# An antibody Fv against a Desulfobacteraceae ferredoxin

This site asks a binder to cover a small hydrophobic patch ringed by charges of both signs. Acids and bases lie close to exposed valine, leucine and isoleucine, so a side chain that packs against the patch may also bury a charge that needs a partner. The target is a ferredoxin from Desulfobacteraceae, a 4Fe-4S iron-sulfur cluster binding protein, and the sequence may be one domain of it.

Target: MIKHGKPVIDLSECVLCDICVELCPDVFIKNSSDYIEVSENVEQLLYDDHGNLINPSLLEDIKDAIKTCRGDCISWDEKTETKSV

Starting Fv: VH: DVQLQESGPSLVKPSQTLSLTCSVTGDVRRAGALSWIRKFPGNRLEYMGYVTNKGKTYYNPSLKSRISITRDTSKNQYYLDLNSVTTEDTATYYCANANLQYWGQGTLVTVSA VL: DIVLTQSPATLSVTPGNSVSLSCRASQSVGRFFHWYQQKSHESPRLLIKYAYMRDSGIPSRFRGRGRGTRFRLSINSVETEDFGMYFCQQSDEFPDTFGGGTKLEIK

The two are predicted to dock like this:
Amino acid sequence: MIKHGKPVIDLSECVLCDICVELCPDVFIKNSSDYIEVSENVEQLLYDDHGNLINPSLLEDIKDAIKTCRGDCISWDEKTETKSV
Amino acid sequence: DVQLQESGPSLVKPSQTLSLTCSVTGDVRRAGALSWIRKFPGNRLEYMGYVTNKGKTYYNPSLKSRISITRDTSKNQYYLDLNSVTTEDTATYYCANANLQYWGQGTLVTVSA
Amino acid sequence: DIVLTQSPATLSVTPGNSVSLSCRASQSVGRFFHWYQQKSHESPRLLIKYAYMRDSGIPSRFRGRGRGTRFRLSINSVETEDFGMYFCQQSDEFPDTFGGGTKLEIK
Repeated sequence: MIKHGKPVIDLSECVLCDICVELCPDVFIKNSSDYIEVSENVEQLLYDDHGNLINPSLLEDIKDAIKTCRGDCISWDEKTETKSV
Repeated sequence: DVQLQESGPSLVKPSQTLSLTCSVTGDVRRAGALSWIRKFPGNRLEYMGYVTNKGKTYYNPSLKSRISITRDTSKNQYYLDLNSVTTEDTATYYCANANLQYWGQGTLVTVSA
Repeated sequence: DIVLTQSPATLSVTPGNSVSLSCRASQSVGRFFHWYQQKSHESPRLLIKYAYMRDSGIPSRFRGRGRGTRFRLSINSVETEDFGMYFCQQSDEFPDTFGGGTKLEIK
């Protein structure tokens, strides 16, 4: 199974090249200050209510964005297994 | 948008250091990572390297012992130094942003005795 | 370094006709592949990014396609301002590399 997680961006390392926005505009969004943010609904785009990956092509686009980032500012934050109940 | 402009000497003697400046105006945040590219006679392009807004550098291995890319954040300027030049370093030198969308006008540098 | 081989070296065309330019990579670059136009005494102009996406302001007659090792740039109904040099570039593996260029000239 692919591990549940989401992309995160370190704005202090971001060089504002916009490559990630261009590759994956549903996930990487420019805010009103022209900085890049990860969409608040990224987990809903990637996973169903049970944590199953429902959009593998979007995941590949995110991996492409991580690979090509010239500032090395995007990483994958794996979700810890916090569901115990 | 961002504007980039190269400046520096047009003639350099062999064995000297080629030194160029890229000046950035407009939305200067977008040139926080700046690349240097050169075009040789005969239309061959070579990616030389880049520097990030944190000062981290990435150099083409073919140039690694001769190249230095630096920046002055207070002036929004970026610098290329290429040591020990030969006539084979004669080229038009460009600066460009990280995704090579915005380019300077280019400056021809001739290396000749 | 990834070698990009462009063909043909020169392509002669009558305005109004369509052309296709080729670029081959020595290993897969996925879609991290781009096309530039350069006219005499000008800087390179980004045309197509990530194999198929036109840059802002690029006319729709320019179309890119391909993935992996083989890429093509199509120009439908060539216009007189389209004559010049065309370069491919990969950004999959540092250092970025460029093809040797295709000269598009009037027939």

The structures and binding effects described here, however reasonable they look, are computed and not measured. Binder residues are marked VH or VL, and unmarked residues belong to the target. Numbering runs sequentially along each chain and follows no antibody scheme. Each design is compared with the parent, the best design up to that point.

## The VH loops beside Ser12 to Val15

The first design carries VH N53F, and computed binding is essentially unchanged. VH Asn53 in CDR-H2 only grazes the stretch from Ser12 to Val15, and the phenyl ring does no more. The starting Fv remains the parent.

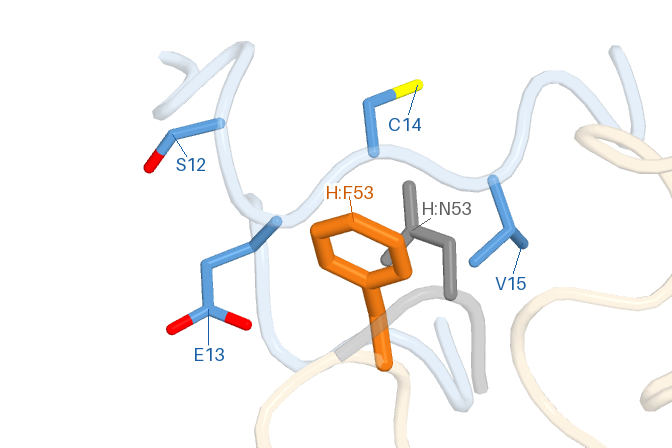
VH N53F beside Ser12, Glu13, Cys14 and Val15, with the old side chain gray, the new one orange and target residues blue. Throughout, dashed lines are the polar contacts of just the one model drawn; only those that persist from model to model count as bonds in the text.

With VH G32R, the predicted effect is positive. The glycine in CDR-H1 has no stable contact, whereas arginine hydrogen-bonds to the Cys14 backbone. VH Asn53 also gains a hydrogen bond to Glu13, while VH Ala98 loses its packing on Arg70. A long side chain with several donors seems well suited to reaching this exposed backbone. This design becomes the parent.

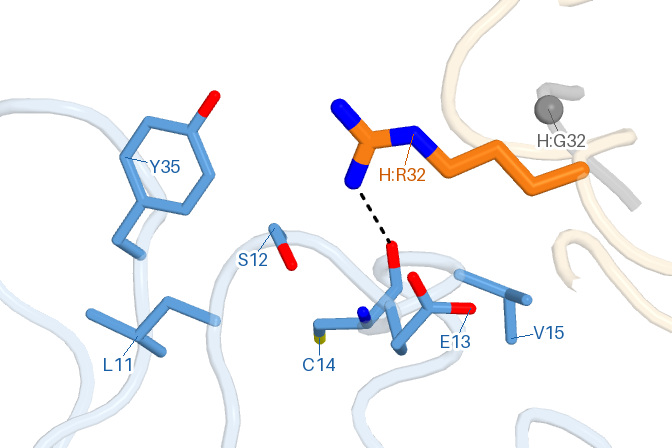
VH G32R near Ser12, Glu13, Cys14 and Val15.

## Around Leu16, Ile19 and Arg70

VL Y50R + D96T gives a large predicted loss. In the parent, VL Tyr50 lies against Ile19, Leu23 and Thr68 and hydrogen-bonds to the threonine, while VL Asp96 forms a salt bridge with Arg70. The variant cannot be placed reliably, so its contacts are unknown. Putting a charge on the hydrophobic patch and removing the partner of Arg70 are both plausible causes.

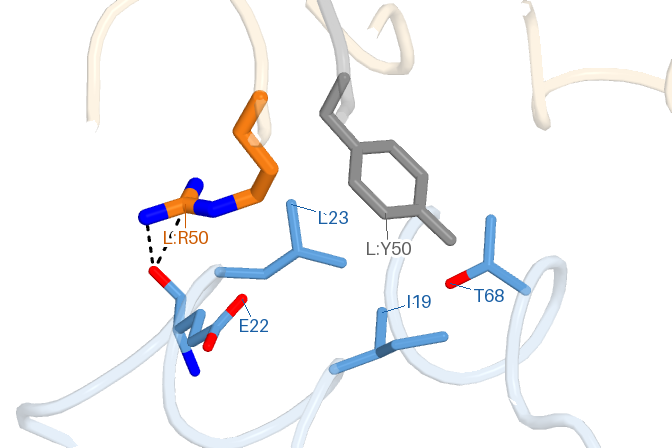
VL Y50R with Ile19, Glu22, Leu23 and Thr68.

The design with VH R30V + Y58H underperforms in silico. VH Arg30 packs against Leu16 and hydrogen-bonds to its backbone, despite the like charge of Lys30 nearby. Valine has no side-chain donor and only brushes the surface. Histidine fails to keep the hydrogen bond from VH Tyr58 to Asp72, and VH Arg29 loses its bond to Tyr35. Either replacement could account for the result.

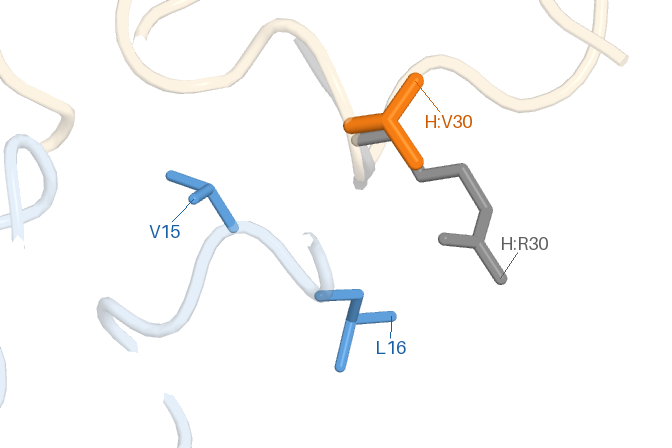
VH R30V next to Val15 and Leu16.

For VH R29T + N53R, computed binding goes down. Threonine keeps the packing of VH Arg29 on Leu16 but drops its hydrogen bond to Tyr35. VH Arg53 still bonds to the Ser12 backbone and turns the asparagine's hydrogen bond with Glu13 into a salt bridge, and VH Ala98 regains Arg70. These contacts do not clearly explain the loss, though an exposed salt bridge may add little in competition with water.

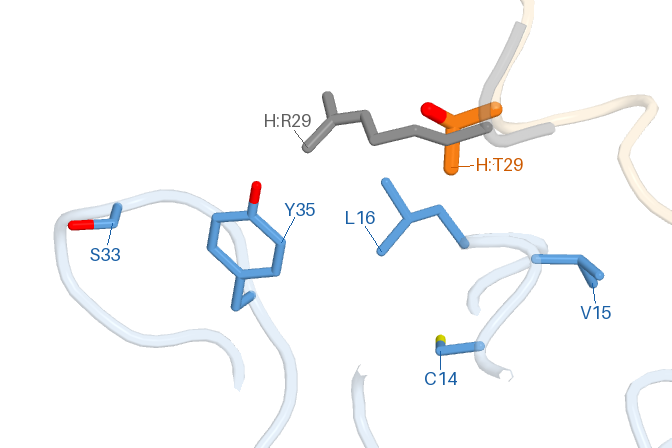
VH R29T near Leu16, Ser33 and Tyr35.

Combining VH Y58E + VL D96H has a negative predicted effect. VH Glu58 loses the tyrosine's hydrogen bond to Asp72 and would probably repel that acid. VL His96 reduces the salt bridge with Arg70 to a glancing contact. VH Ala98 gains packing and a backbone hydrogen bond at Arg70, but this apparently does not compensate.

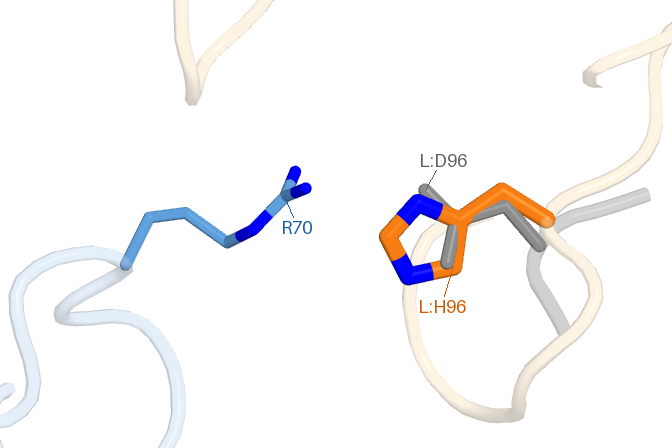
VL D96H beside Arg70.

VH R30Q + A98F underperforms by a wide margin in silico. The parent's VH Arg30 holds Leu16, and VH Ala98 in CDR-H3 sits just within reach of Arg70. No dependable bound structure emerges for the variant. A phenyl ring may be too large for the alanine's space, but its effect cannot be separated from that of losing the arginine.

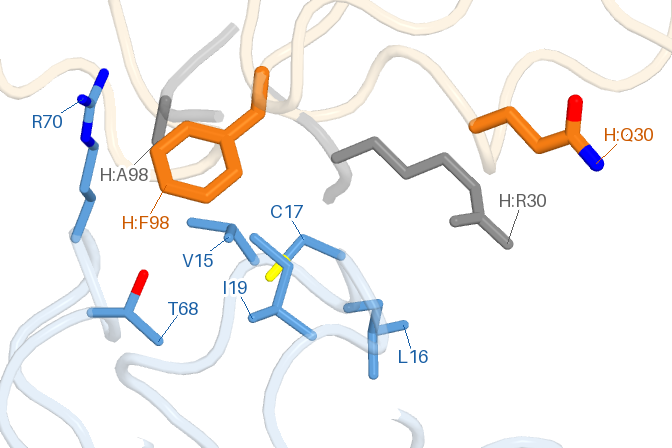
VH R30Q + A98F with Val15, Leu16, Cys17, Ile19 and Arg70.

A predicted loss follows VH R32K + N53S. Lysine keeps the charge of VH Arg32 but bonds to the backbone of Ser12 instead of Cys14. Serine keeps the hydrogen bond to Glu13 while giving up the asparagine's packing there and its bond to Ser12. VH Arg29 also releases Tyr35, and VH Tyr58 releases Asp72. Shape and reach may matter here as well as charge.

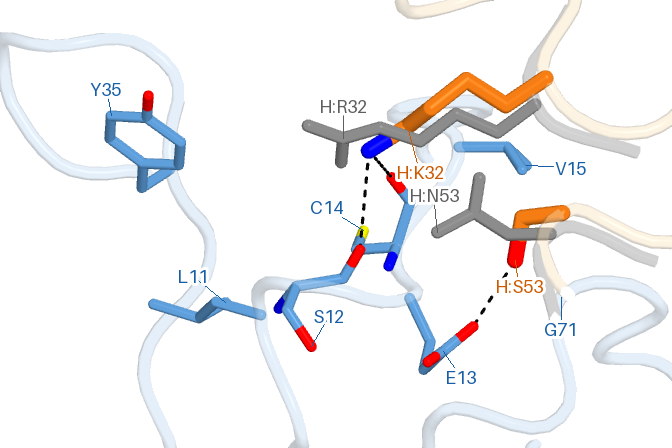
VH R32K + N53S near Ser12, Glu13, Cys14 and Tyr35.

Computed binding also goes down with VH Y50F + T52N. Phenylalanine packs on Arg70 as the tyrosine does, and position 52 stays at the margin of that residue. Elsewhere, VH Arg30 leaves its packing on Leu16 and pairs with Asp18, VH Arg32 and VH Ala33 settle on Val15, and VH Arg29 loses its bond to Tyr35. This mixed exchange offers no clear cause.

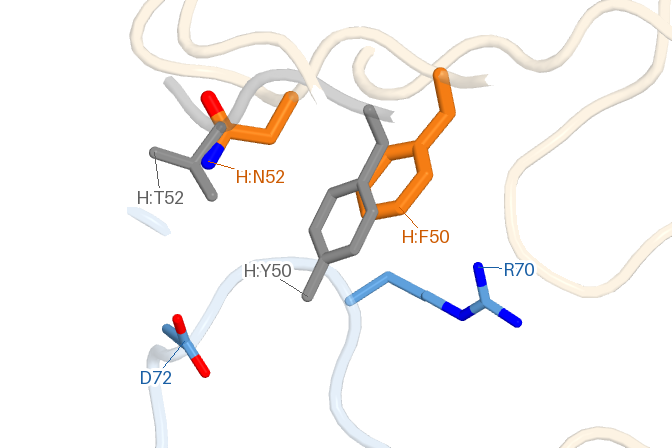
VH Y50F + T52N with Arg70 and Asp72.

## CDR-L3, CDR-H2 and the stretch from Asp64 to Asp72

The predicted effect of VL E93D is neutral. Neither acid makes a lasting target contact in this setting, so shortening the side chain removes nothing obvious. The parent is retained.

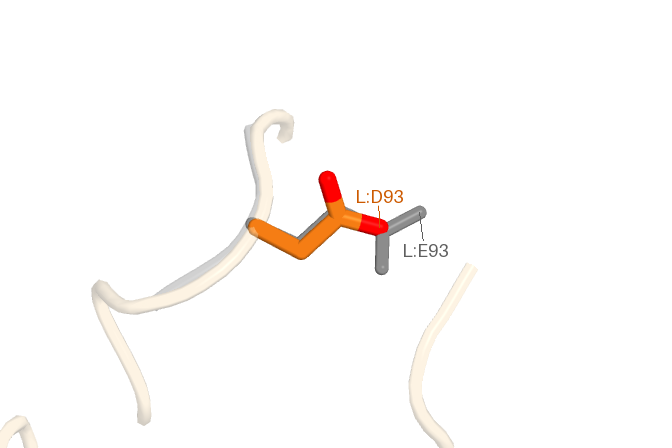
VL E93D, with no target residue close enough to be drawn.

VL S91F + D92Y outperforms the parent in silico. VL Ser91 only skims Arg70, whereas phenylalanine packs against Ile19. VL Tyr92 gives up the aspartate's salt bridge and backbone hydrogen bond with Lys67, but lies along that lysine and hydrogen-bonds to Asp64. Across the interface, VH Arg32 packs on Val15 and Leu16 and VH Ala33 on Val15, while VH Arg29 loses Leu16 and Tyr35 and VH Arg30 loses its backbone bond.

Burying more nonpolar surface probably outweighs the lost ion pair, although neither ring can be credited alone. Both replacements pass into the new parent.

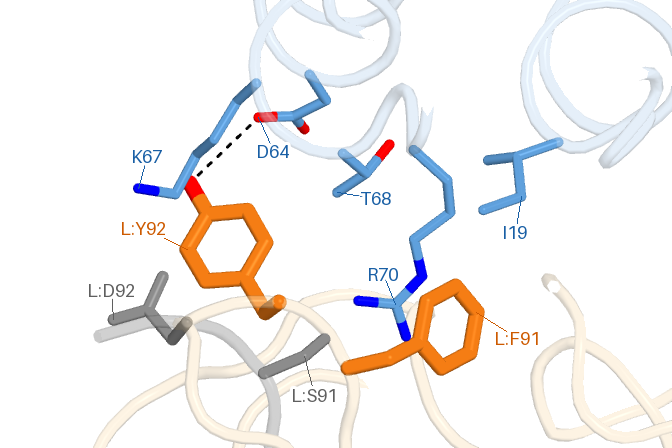
VL S91F + D92Y with Ile19, Asp64, Lys67, Thr68 and Arg70.

The design with VH Y50D + Y58A shows a predicted loss. In the parent, VH Tyr50 packs on Arg70 and bonds to its backbone, and VH Tyr58 both packs on and bonds to Asp72. Neither shorter side chain holds a contact, even though aspartate complements the charge of Arg70. VL Tyr92 also loses its bond to Asp64, and extra VL packing on Leu23 and Thr68 appears insufficient to make up the difference.

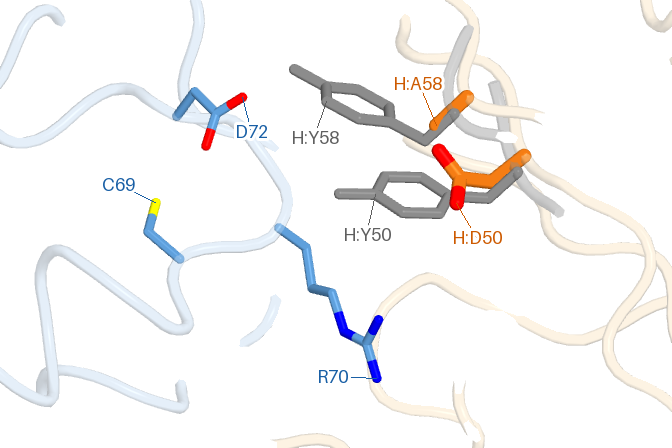
VH Y50D + Y58A beside Cys69, Arg70 and Asp72.

With VH T52S + VL R31I, the predicted effect is negative. VH Thr52 now packs on Val15, and serine, lacking the methyl group, mostly loses touch. VL Ile31 packs on Leu23, which the arginine only approaches. The missing methyl could be responsible, as could having less positive charge against an acidic target.

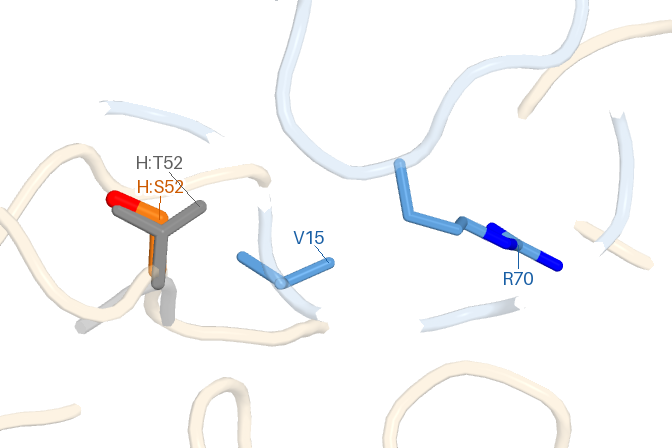
VH T52S near Val15 and Arg70.

Computed binding goes down sharply for VH Y58L + VL D96A. Leucine keeps none of the tyrosine's hold on Asp72, and alanine cannot pair with Arg70. VH Tyr50 also loses its packing on Arg70, VL Tyr92 its bond to Asp64, and VL Glu93 a salt bridge that it makes with Lys67 in this parent. Such widespread losses suggest that one or both replaced residues help position their neighbors.

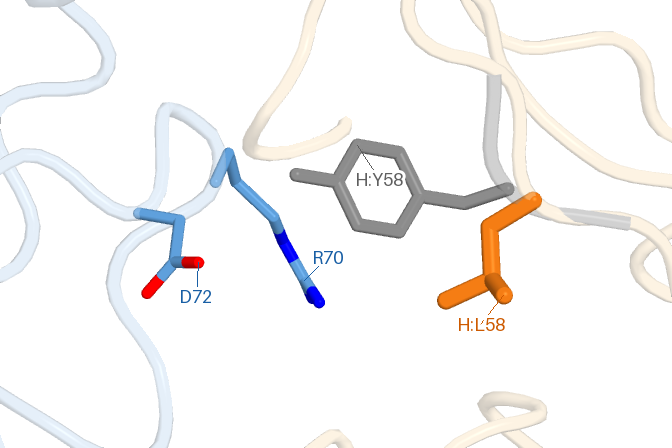
VH Y58L with Arg70 and Asp72.

## The Glu22 edge, Cys17 and the flanking loops

VL K49R leaves computed binding about level. Either base at this framework position forms a salt bridge with Glu22. VL Tyr50 loses a hydrogen bond to Glu22 and VH Ala98 its packing on Arg70, with no evident net cost. The parent keeps lysine.

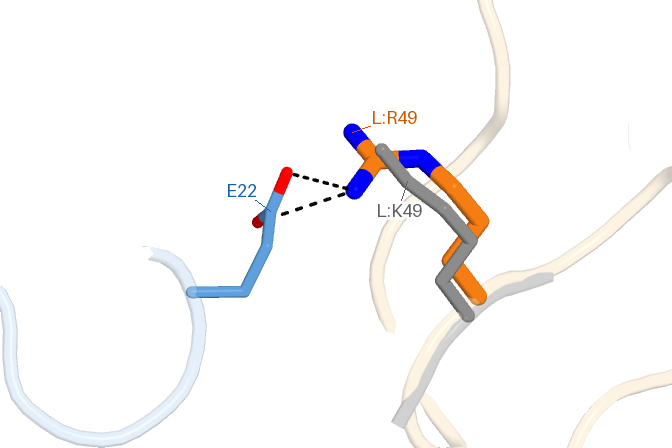
VL K49R beside Glu22.

VH A98G brings neither a predicted gain nor a loss. Glycine gives up the alanine's packing on Cys17 and Arg70 but preserves the backbone hydrogen bond to Arg70. New contacts from VH Arg32 to Tyr35 and from VL Tyr92 to Asp64 may offset the missing methyl. Alanine is carried forward.

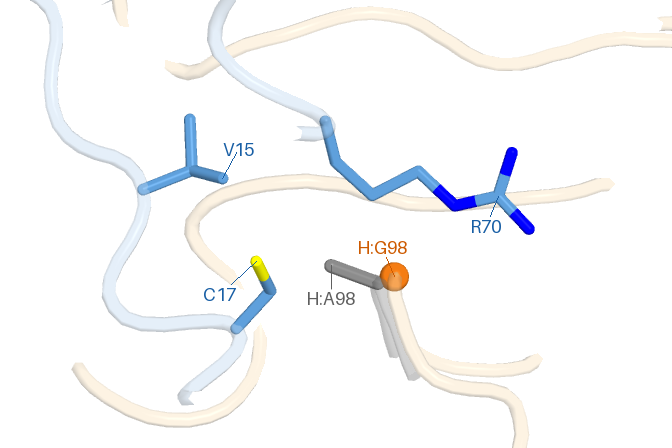
VH A98G with Val15, Cys17 and Arg70.

The design with VH R29H performs much like the parent in silico. The arginine's salt bridge with Asp34 disappears, and histidine makes only slight contact with Leu16. This peripheral ion pair seems to contribute little, and the replacement is not adopted.

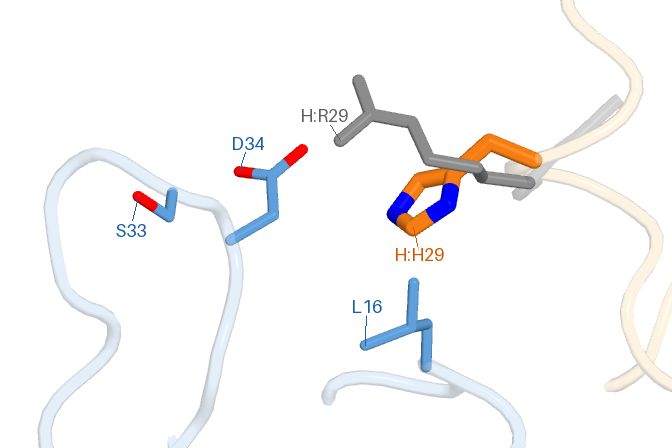
VH R29H near Leu16, Ser33 and Asp34.

For VH K54N + VL F32H, computed binding goes up. VH Lys54 only rests against Ser12 and Glu13, whereas asparagine hydrogen-bonds to the Ser12 backbone and to Glu13. VL His32 retains the phenylalanine's packing on Leu23, Asp64 and Thr68, with a more polar ring that may better suit the neighboring acid. VL Arg31 and VL Tyr50 gain packing on Leu23, and VL Tyr92 on Asp64, while the salt bridge from VL Lys49 and the hydrogen bond from VL Tyr50 to Glu22 are lost. The pair is kept, with the share of each replacement unresolved.

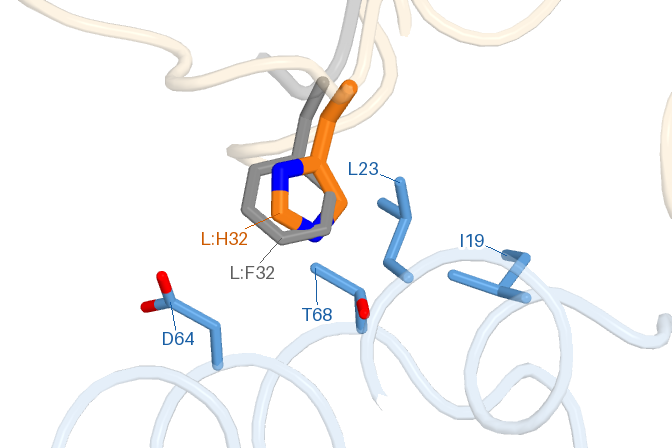
VL F32H with Ile19, Leu23, Asp64 and Thr68.

## The resulting interface

That design is the best overall. It carries VH G32R + K54N and VL F32H + S91F + D92Y, has a confidently modelled interface, and shows a large predicted gain over the starting Fv.

Final Fv: VH: DVQLQESGPSLVKPSQTLSLTCSVTGDVRRARALSWIRKFPGNRLEYMGYVTNNGKTYYNPSLKSRISITRDTSKNQYYLDLNSVTTEDTATYYCANANLQYWGQGTLVTVSA VL: DIVLTQSPATLSVTPGNSVSLSCRASQSVGRHFHWYQQKSHESPRLLIKYAYMRDSGIPSRFRGRGRGTRFRLSINSVETEDFGMYFCQQFYEFPDTFGGGTKLEIK

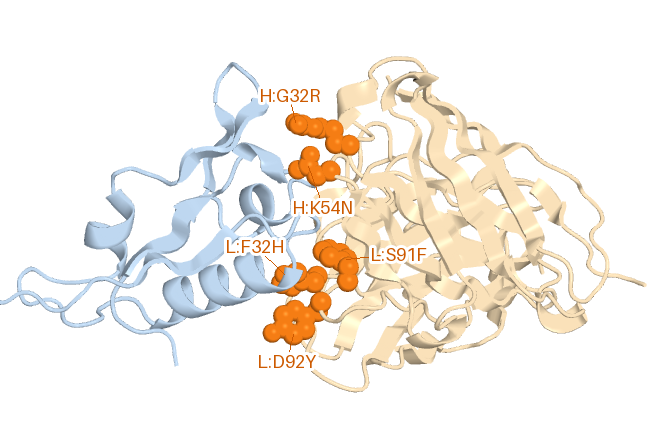
The whole complex, with the target pale blue, the binder pale orange and side chains that differ from the start shown as orange spheres.

## What this target wants

The predictions favor aromatic cover over the hydrophobic patch and the adjoining helix: VL Tyr50 and VL Phe91 on Ile19, VL His32 on Leu23 and Thr68, and VL Tyr92 along Lys67 with a hydrogen bond to Asp64.

At Arg70 and Asp72, they favor an acid at VL 96 and tyrosines at VH 50 and VH 58, which combine packing with hydrogen bonding. Every design replacing one of these shows a predicted loss, though always with a second replacement present.

From Ser12 to Cys17, the models favor backbone hydrogen bonds, supplied by VH Asn54 and VH Asn99, and close packing on Val15 from VH Arg32, VH Ala33 and VH Thr52. Arginine at VH 32 is the only replacement to give a predicted gain on its own, first by reaching the Cys14 backbone; it later lies across Val15 and Leu16.

The predictions argue for keeping VH 98 small and VH Arg30 in place, and against putting a charge at VL 50, although these cautions also rest on paired replacements. VH 29 and VL 49 tolerate some change. Above all, they discourage leaving Arg70 unpaired or giving up well-seated aromatic rings in the hope of adding a salt bridge.